# A nanobody against a bacterial DUF2185 domain-containing protein

The starting design was a nanobody modelled with all three CDR loops against a bacterial DUF2185 domain-containing protein. All structures and binding effects described here were computed, and none was measured.

Target sequence: MEENKLIPFTDAPDTAVITCCHVTDDGAPVLYVSHDEDDGMWQFLCGGEHSEDEARIVSLRYIYELDHSVGLLKDMPCGSYAERESPAEEWIVNG

Starting nanobody: QVQLVESGGGSAQPGGSLRLSCAVSGSGFRPFYLGWFRQAPGKQRELVARIVKFGNIKNYADSVKGRFTISRDNGWNTVYLQSNSLKPEDSAVYYCNVGVIYPGTTEVEDYWGQGTQVTVSS

The predicted pose of the binder on its target:
Amino acid sequence: MEENKLIPFTDAPDTAVITCCHVTDDGAPVLYVSHDEDDGMWQFLCGGEHSEDEARIVSLRYIYELDHSVGLLKDMPCGSYAERESPAEEWIVNG
Amino acid sequence: QVQLVESGGGSAQPGGSLRLSCAVSGSGFRPFYLGWFRQAPGKQRELVARIVKFGNIKNYADSVKGRFTISRDNGWNTVYLQSNSLKPEDSAVYYCNVGVIYPGTTEVEDYWGQGTQVTVSS
């Protein structure tokens, strides 16, 4: 069992977050991240077009362990989102 | 603790319009989807439209596409259904629905309003 304090986010590691099946099932990289203004929900998406049935709800720890680079966004304020073209590119944060 | 209150139902003529509203109250949860279902006498309850927080996706039943528009406030406290070009087959009880996520779980829990009647004369 990994310790909860090992992720860089202030949210608890077992916090529910939204992702897509492309990230969880198909190996797609995380290319879009939002920190939702209304309730602080995080979304970690492949950046493509989606249908509702492609949604997945997982723990924040799960996403961080898939891709530690999302930790660079730990201080991204609510209402902001970040995008990148590939895992090799830097995040571009927009408000 | 989650409460849903529908309003805006009533009677319309064919080709008319109605605007449904649903207020969501309560705390300690995060909304995942918010929308509308309907049920006509003798039929199964069916999705009309909903907004999903995942990608801000809007889904519509095929029977209402191009005629109904779903929208919400920024805070996910109210969902609206602008129902245009109404037909007699749109007559039903319309139910507000929210799917929520509570702290400590990744499961979505559904809540339902008591429903509001929409009647389109034939």

Numbering runs sequentially along each chain, without an antibody scheme. CDR2 set F54 against the target's strands, while its K53 formed salt bridges with target D36, D38 and D39, and its R50 with target E52. CDR1 reached target I18, D39, M41 and I57, and CDR3 lay along target I57 and V58.

Each mutant was compared with the parent sequence, the best design at that point, which changed only where stated. All swaps were in the nanobody.

## G28D and F54L

G28 in CDR1 had no lasting contact, whereas F54 lay among target I18, T19, C20, L45, H50, E54 and A55. Predicted affinity fell. D28 also made no lasting contact, and L54 retained only target L45, H50 and A55, suggesting that leucine underfilled this largely hydrophobic site.

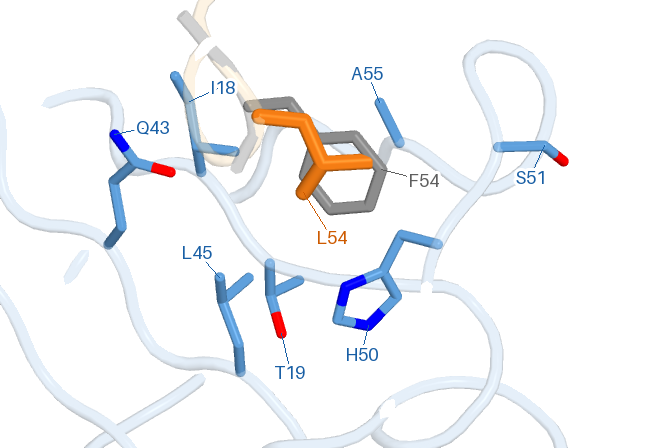
F54L near target I18, L45, H50 and A55, with the old side chain gray, the new one orange and target residues blue. Throughout, dashed lines are the polar contacts of just the one model drawn; a bond that most other predictions lack is treated as absent in the text.

## N56G

N56 in CDR2 did not consistently touch the target. Predicted affinity was essentially unchanged, and the swap was not kept. Glycine formed no lasting contact either, so this side chain probably contributed little.

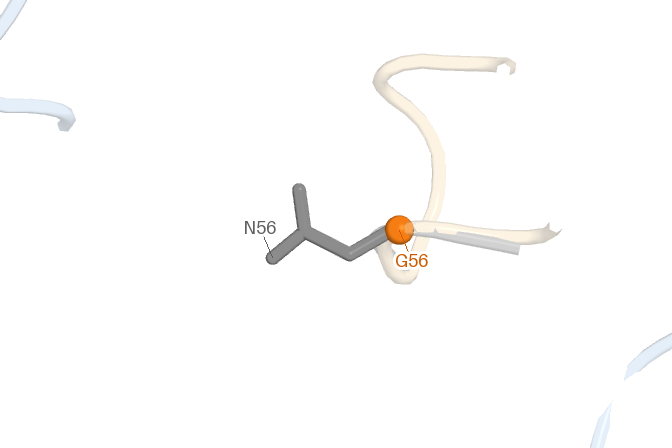
N56G, with no target residue close enough to draw.

## R30A and I101V

R30 in CDR1 rested against target D39 and M41, and I101 in CDR3 against target I57. The predicted effect was strongly negative. The mutant could not be placed reliably; both swaps shortened contacting side chains, but their shares of the loss were unknown.

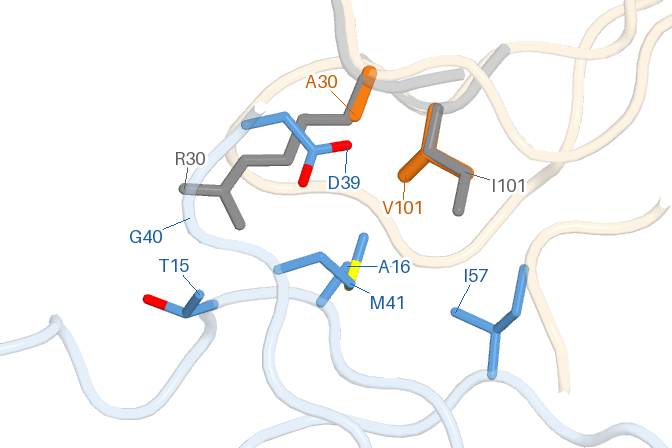
R30A and I101V near target D39, M41 and I57.

## F32Y, F54K and T106I

F32 in CDR1 touched target I18 and I57, F54 filled the site around target L45, and T106 in CDR3 met target I57 and V58. This mutant came out far behind in the prediction, with no dependable binding geometry. Burying a charge at position 54 was a plausible cause, though not an isolated one.

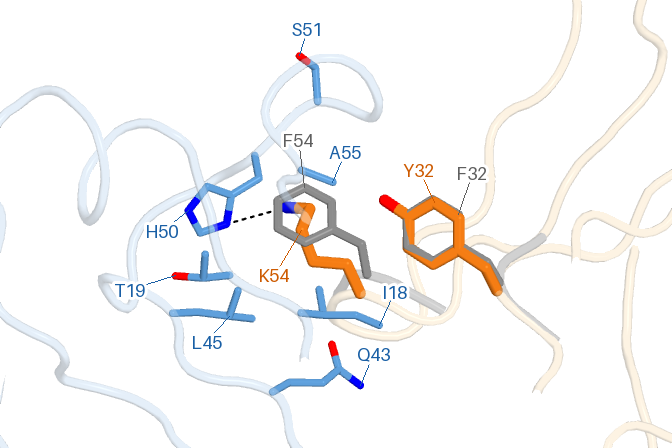
F54K and F32Y near target I18, L45, H50 and A55.

## R30K and V52L

R30 lay against target D39 and M41, and V52 in CDR2 against the target's helical E52. Predicted affinity rose, and both swaps entered the parent sequence. K30 and L52 kept the same partners, so the contacts did not explain the gain or show which swap supplied it.

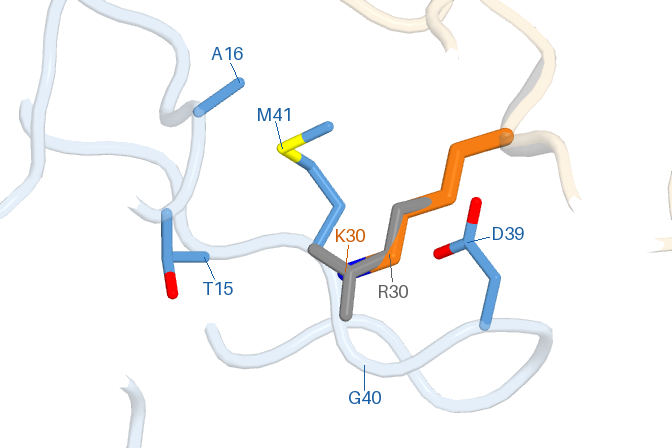
R30K beside target D39, G40 and M41.

## L52S, F54T and T106N

L52 touched target E52, F54 the patch around target I18 and L45, and T106 target I57 and V58. Predicted affinity was far lower, and no convincing complex emerged. Together these polar replacements probably removed too much nonpolar surface.

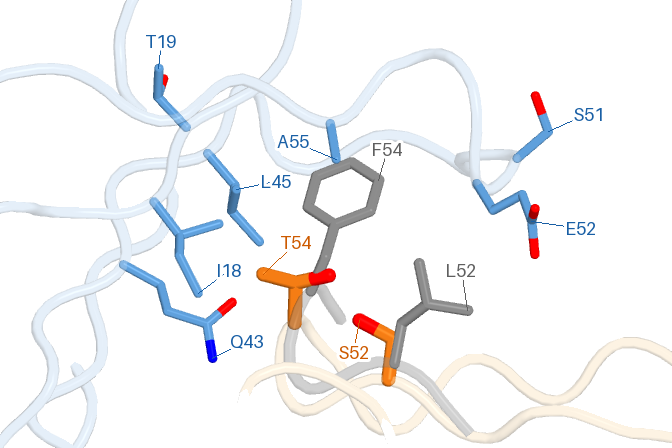
F54T and L52S, overlaid on the earlier design's pose, near target I18, L45 and E52.

## K30H

K30 contacted target D39 and M41. The predicted effect was roughly neutral, so lysine stayed. H30 kept both partners and hydrogen-bonded to target D39, while nanobody F32 reached target A55. The new bond may merely have offset the loss of lysine's charge.

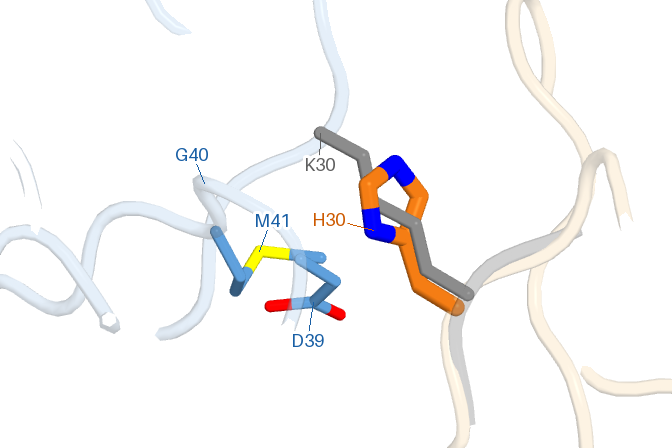
K30H beside target D39, G40 and M41.

## F54I and I101Y

F54 sat among target I18, C20, L45 and their neighbors, while I101 touched target I57. Predicted affinity fell steeply, leaving the binding mode uncertain. Branched isoleucine may have been a poor substitute for a flat ring, or tyrosine may have crowded position 101.

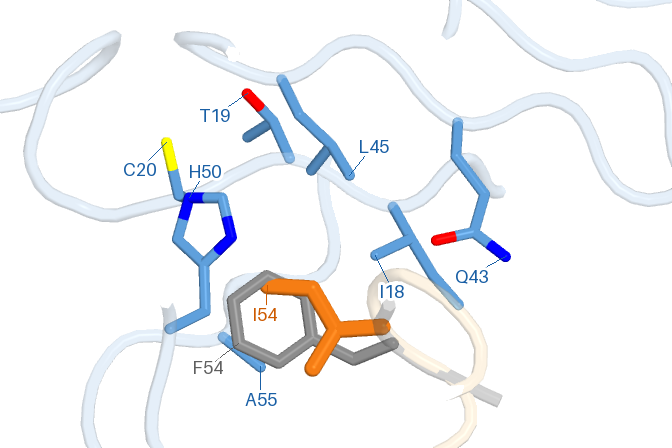
F54I near target I18, C20, L45 and H50.

## F54D and T105L

F54 occupied the site around target L45, and T105 in CDR3 only grazed target A16. The pair was expected to hurt greatly. No trustworthy pose was obtained, but placing a carboxylate among hydrophobic residues seemed the likelier cause.

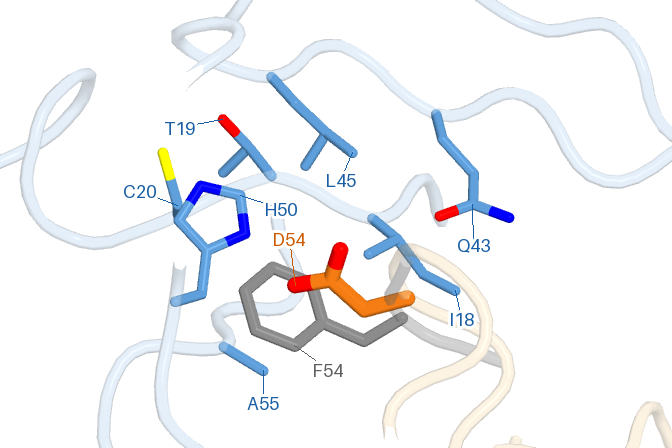
F54D near target I18, C20, L45 and A55.

## F32E, F54Y and N59Q

F32 and F54 both touched target I18, among other residues, and N59 in CDR2 hydrogen-bonded to target E52. The predicted effect was large and negative, with the complex left unresolved. A charge at position 32, a buried hydroxyl at 54 or a longer amide at 59 could each have contributed.

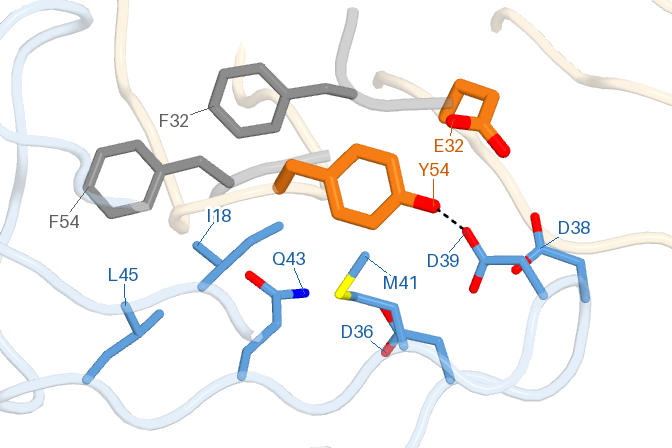
F54Y and F32E with target I18, D36, M41, Q43 and L45.

## T106Y

T106 rested on the target strand carrying I57 and V58. Tyrosine came out ahead in the prediction and joined the parent sequence. It kept those contacts, added target D14, A16 and S59, and hydrogen-bonded to the backbone of target D14. The ring probably helped by spanning surface beyond threonine's reach.

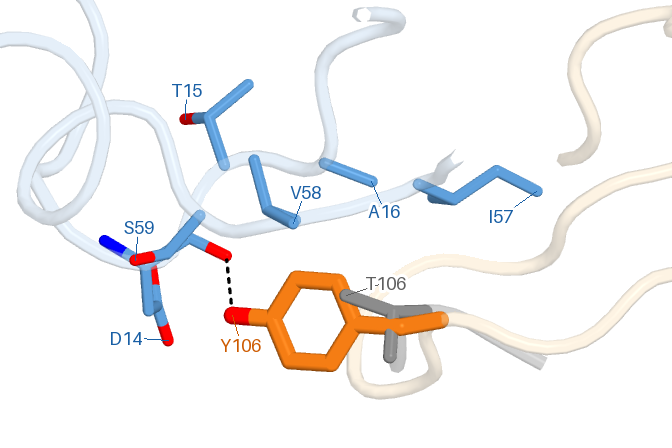
T106Y near target D14, A16, I57, V58 and S59.

## K30N, G55D and V108Y

K30 touched target D39 and M41, G55 in CDR2 made a backbone hydrogen bond to target Q43, and V108 in CDR3 brushed target I57. Predicted affinity was higher, and all three swaps were carried forward. With the old contacts preserved, N30 added a hydrogen bond to target D39, while D55 met target L45 and hydrogen-bonded to target H50. Y108 remained marginal. The new bonds may have helped, although no swap was tested alone.

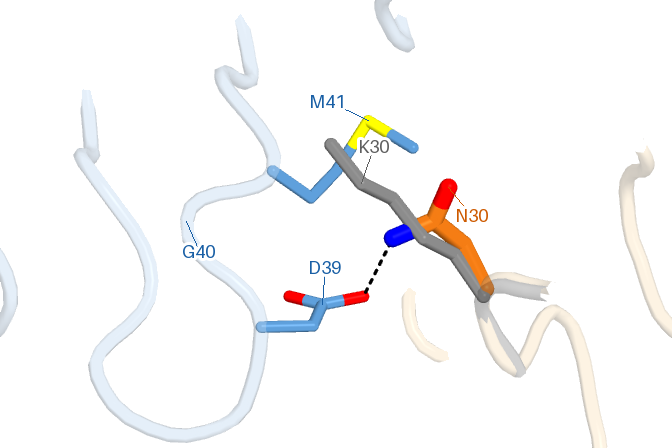
K30N beside target D39, G40 and M41.

## D55L, I57Y and Y106F

D55 engaged target Q43, L45 and H50, the nanobody's I57 in CDR2 touched target H50 and S51, and Y106 bonded to target D14. Predicted affinity fell sharply. L55 lost the hydrogen bonds to target Q43 and H50, and F106 kept its packing but lost the bond to target D14. These losses apparently outweighed a new bond from Y57 to the backbone of target H50.

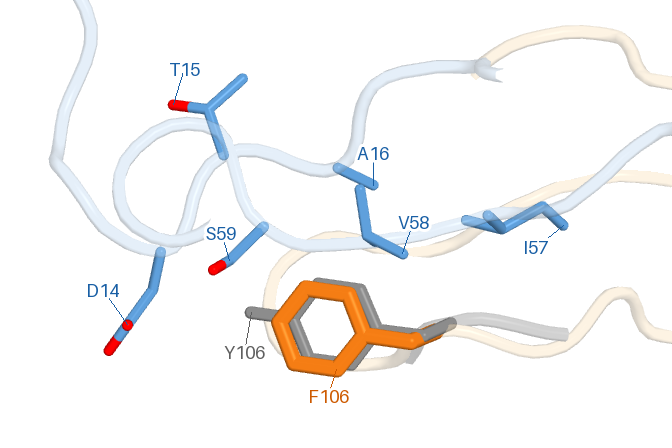
Y106F near target D14, A16, I57 and S59.

## Y106P

Y106 stretched from target I57, V58 and S59 to D14 and A16. The swap was expected to hurt. Proline reached only target I57 and V58, much as threonine had, supporting the inference that tyrosine's reach and hydrogen bond mattered.

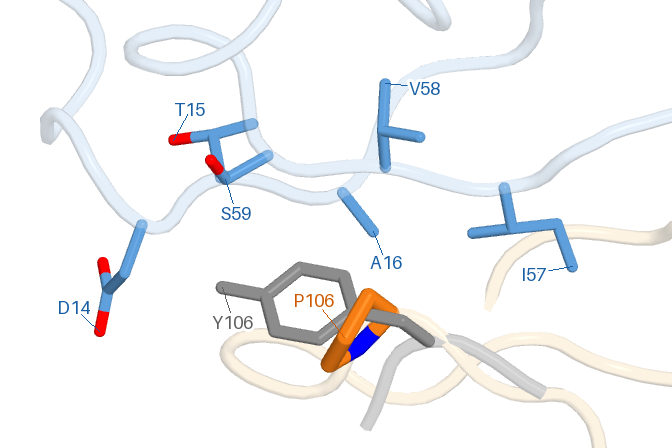
Y106P near target D14, A16, I57 and V58.

## N30S and L52S

N30 hydrogen-bonded to target D39 and leaned on both it and M41, while L52 lay against target E52. Predicted affinity was much lower. S30 kept only the hydrogen bond, and S52 scarcely reached its partner, suggesting that one or both positions needed more bulk.

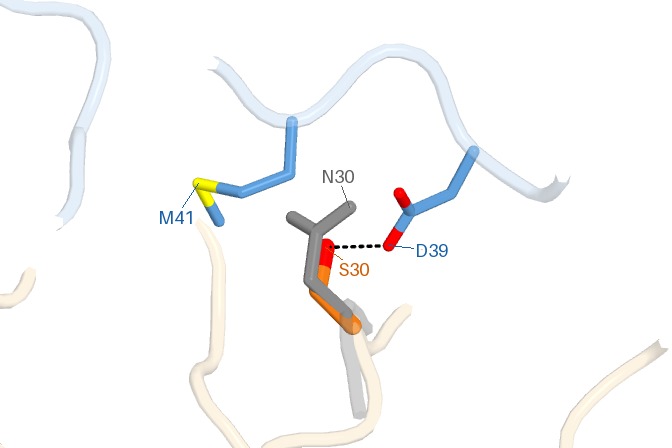
N30S beside target D39 and M41.

## F54L and Y108G

F54 contacted target I18, C20, L45, H50, E54 and A55, whereas Y108 skimmed target I57. The mutant finished far behind in the prediction. Leucine again retained only target L45, H50 and A55, and nanobody K53 and D55 lost their backbone bonds to target Q43. G108 stayed marginal. The smaller residue at 54 may have unsettled CDR2, though glycine could also have loosened CDR3.

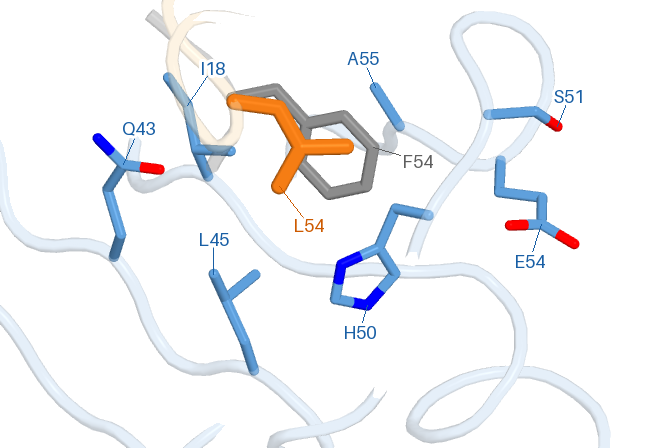
F54L near target I18, Q43, L45, H50 and A55.

## D55L and Y106V

D55 hydrogen-bonded to target Q43 and H50, and Y106 to target D14. A large fall in predicted affinity followed. L55 kept the backbone bond to target Q43 but lost the bond to H50, and V106 no longer reached target D14 or A16. Both losses plausibly contributed.

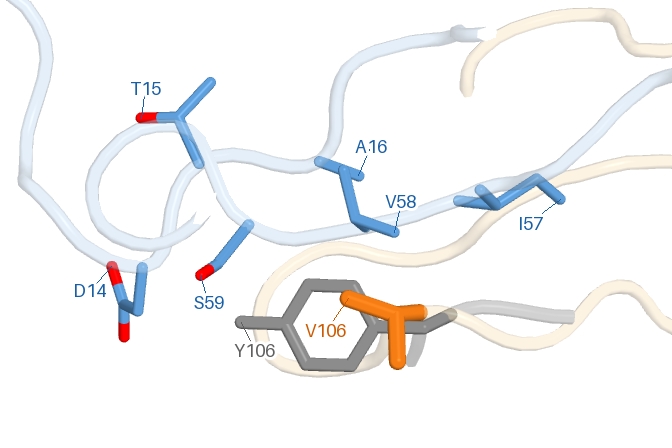
Y106V near target D14, A16, V58 and S59.

## R50G and Y106D

R50 formed a salt bridge with target E52, and Y106 covered the surface between target D14 and V58. The predicted effect was severely negative, and the nanobody had no reliable placement. Removing a positive charge and replacing a ring with a negative one probably suited this acidic target poorly.

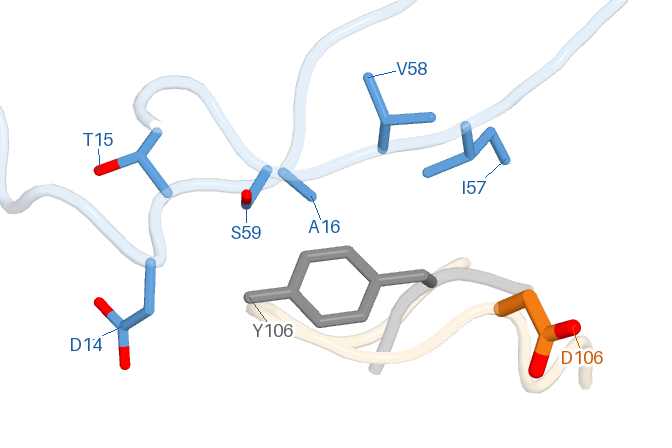
Y106D near target D14, A16, I57 and V58.

## F54Q, N59T and Y106E

F54 filled the site around target L45, N59 bonded to target E52, and Y106 bonded to target D14. Predicted affinity ended up far lower. T59 preserved its bond. Q54 hydrogen-bonded to target H50 but lost C20 and E54, while E106 touched only target V58 and the backbone of S59. CDR2 also lost its backbone bonds to target Q43. The new polar contacts apparently could not replace the aromatic packing.

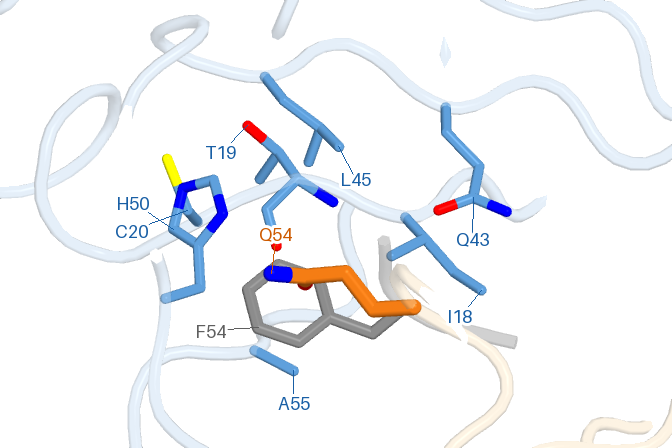
F54Q near target I18, C20, Q43, L45 and H50.

## The final design and what the target favored

The best design was the mutant that introduced K30N, G55D and V108Y. It differed from the start by R30N, V52L, G55D, T106Y and V108Y, with far higher predicted affinity and a confidently modelled interface.

Final nanobody: QVQLVESGGGSAQPGGSLRLSCAVSGSGFNPFYLGWFRQAPGKQRELVARILKFDNIKNYADSVKGRFTISRDNGWNTVYLQSNSLKPEDSAVYYCNVGVIYPGTYEYEDYWGQGTQVTVSS

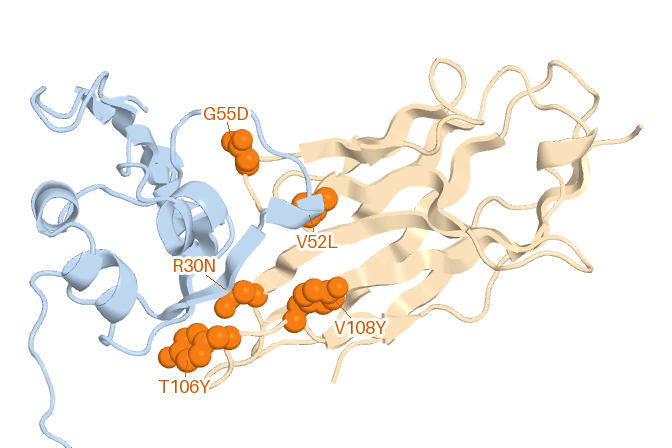
The final complex, with the target pale blue, the nanobody pale orange and side chains that differ from the start as orange spheres.

The predictions favored two aromatic anchors: phenylalanine at 54, against target I18, C20, L45 and A55, and tyrosine at 106, reaching from target I57 to the backbone of D14. Single swaps supported Y106 directly. Every mutant lacking F54 came out behind, although each carried other swaps.

Around these anchors, the favored design kept R50 and K53 facing target carboxylates, and F32 and I101 against target I57, though none was varied alone and K53 was never varied. It had aspartate at 55 bonding to target H50, leucine at 52, and a residue at 30 large enough to touch both target D39 and M41. Position 56 tolerated glycine, and 108 made little contact. The predictions disfavored combinations that shrank contacting side chains, replaced D55 with leucine, or put charged or small polar residues at either anchor, even when new hydrogen bonds formed.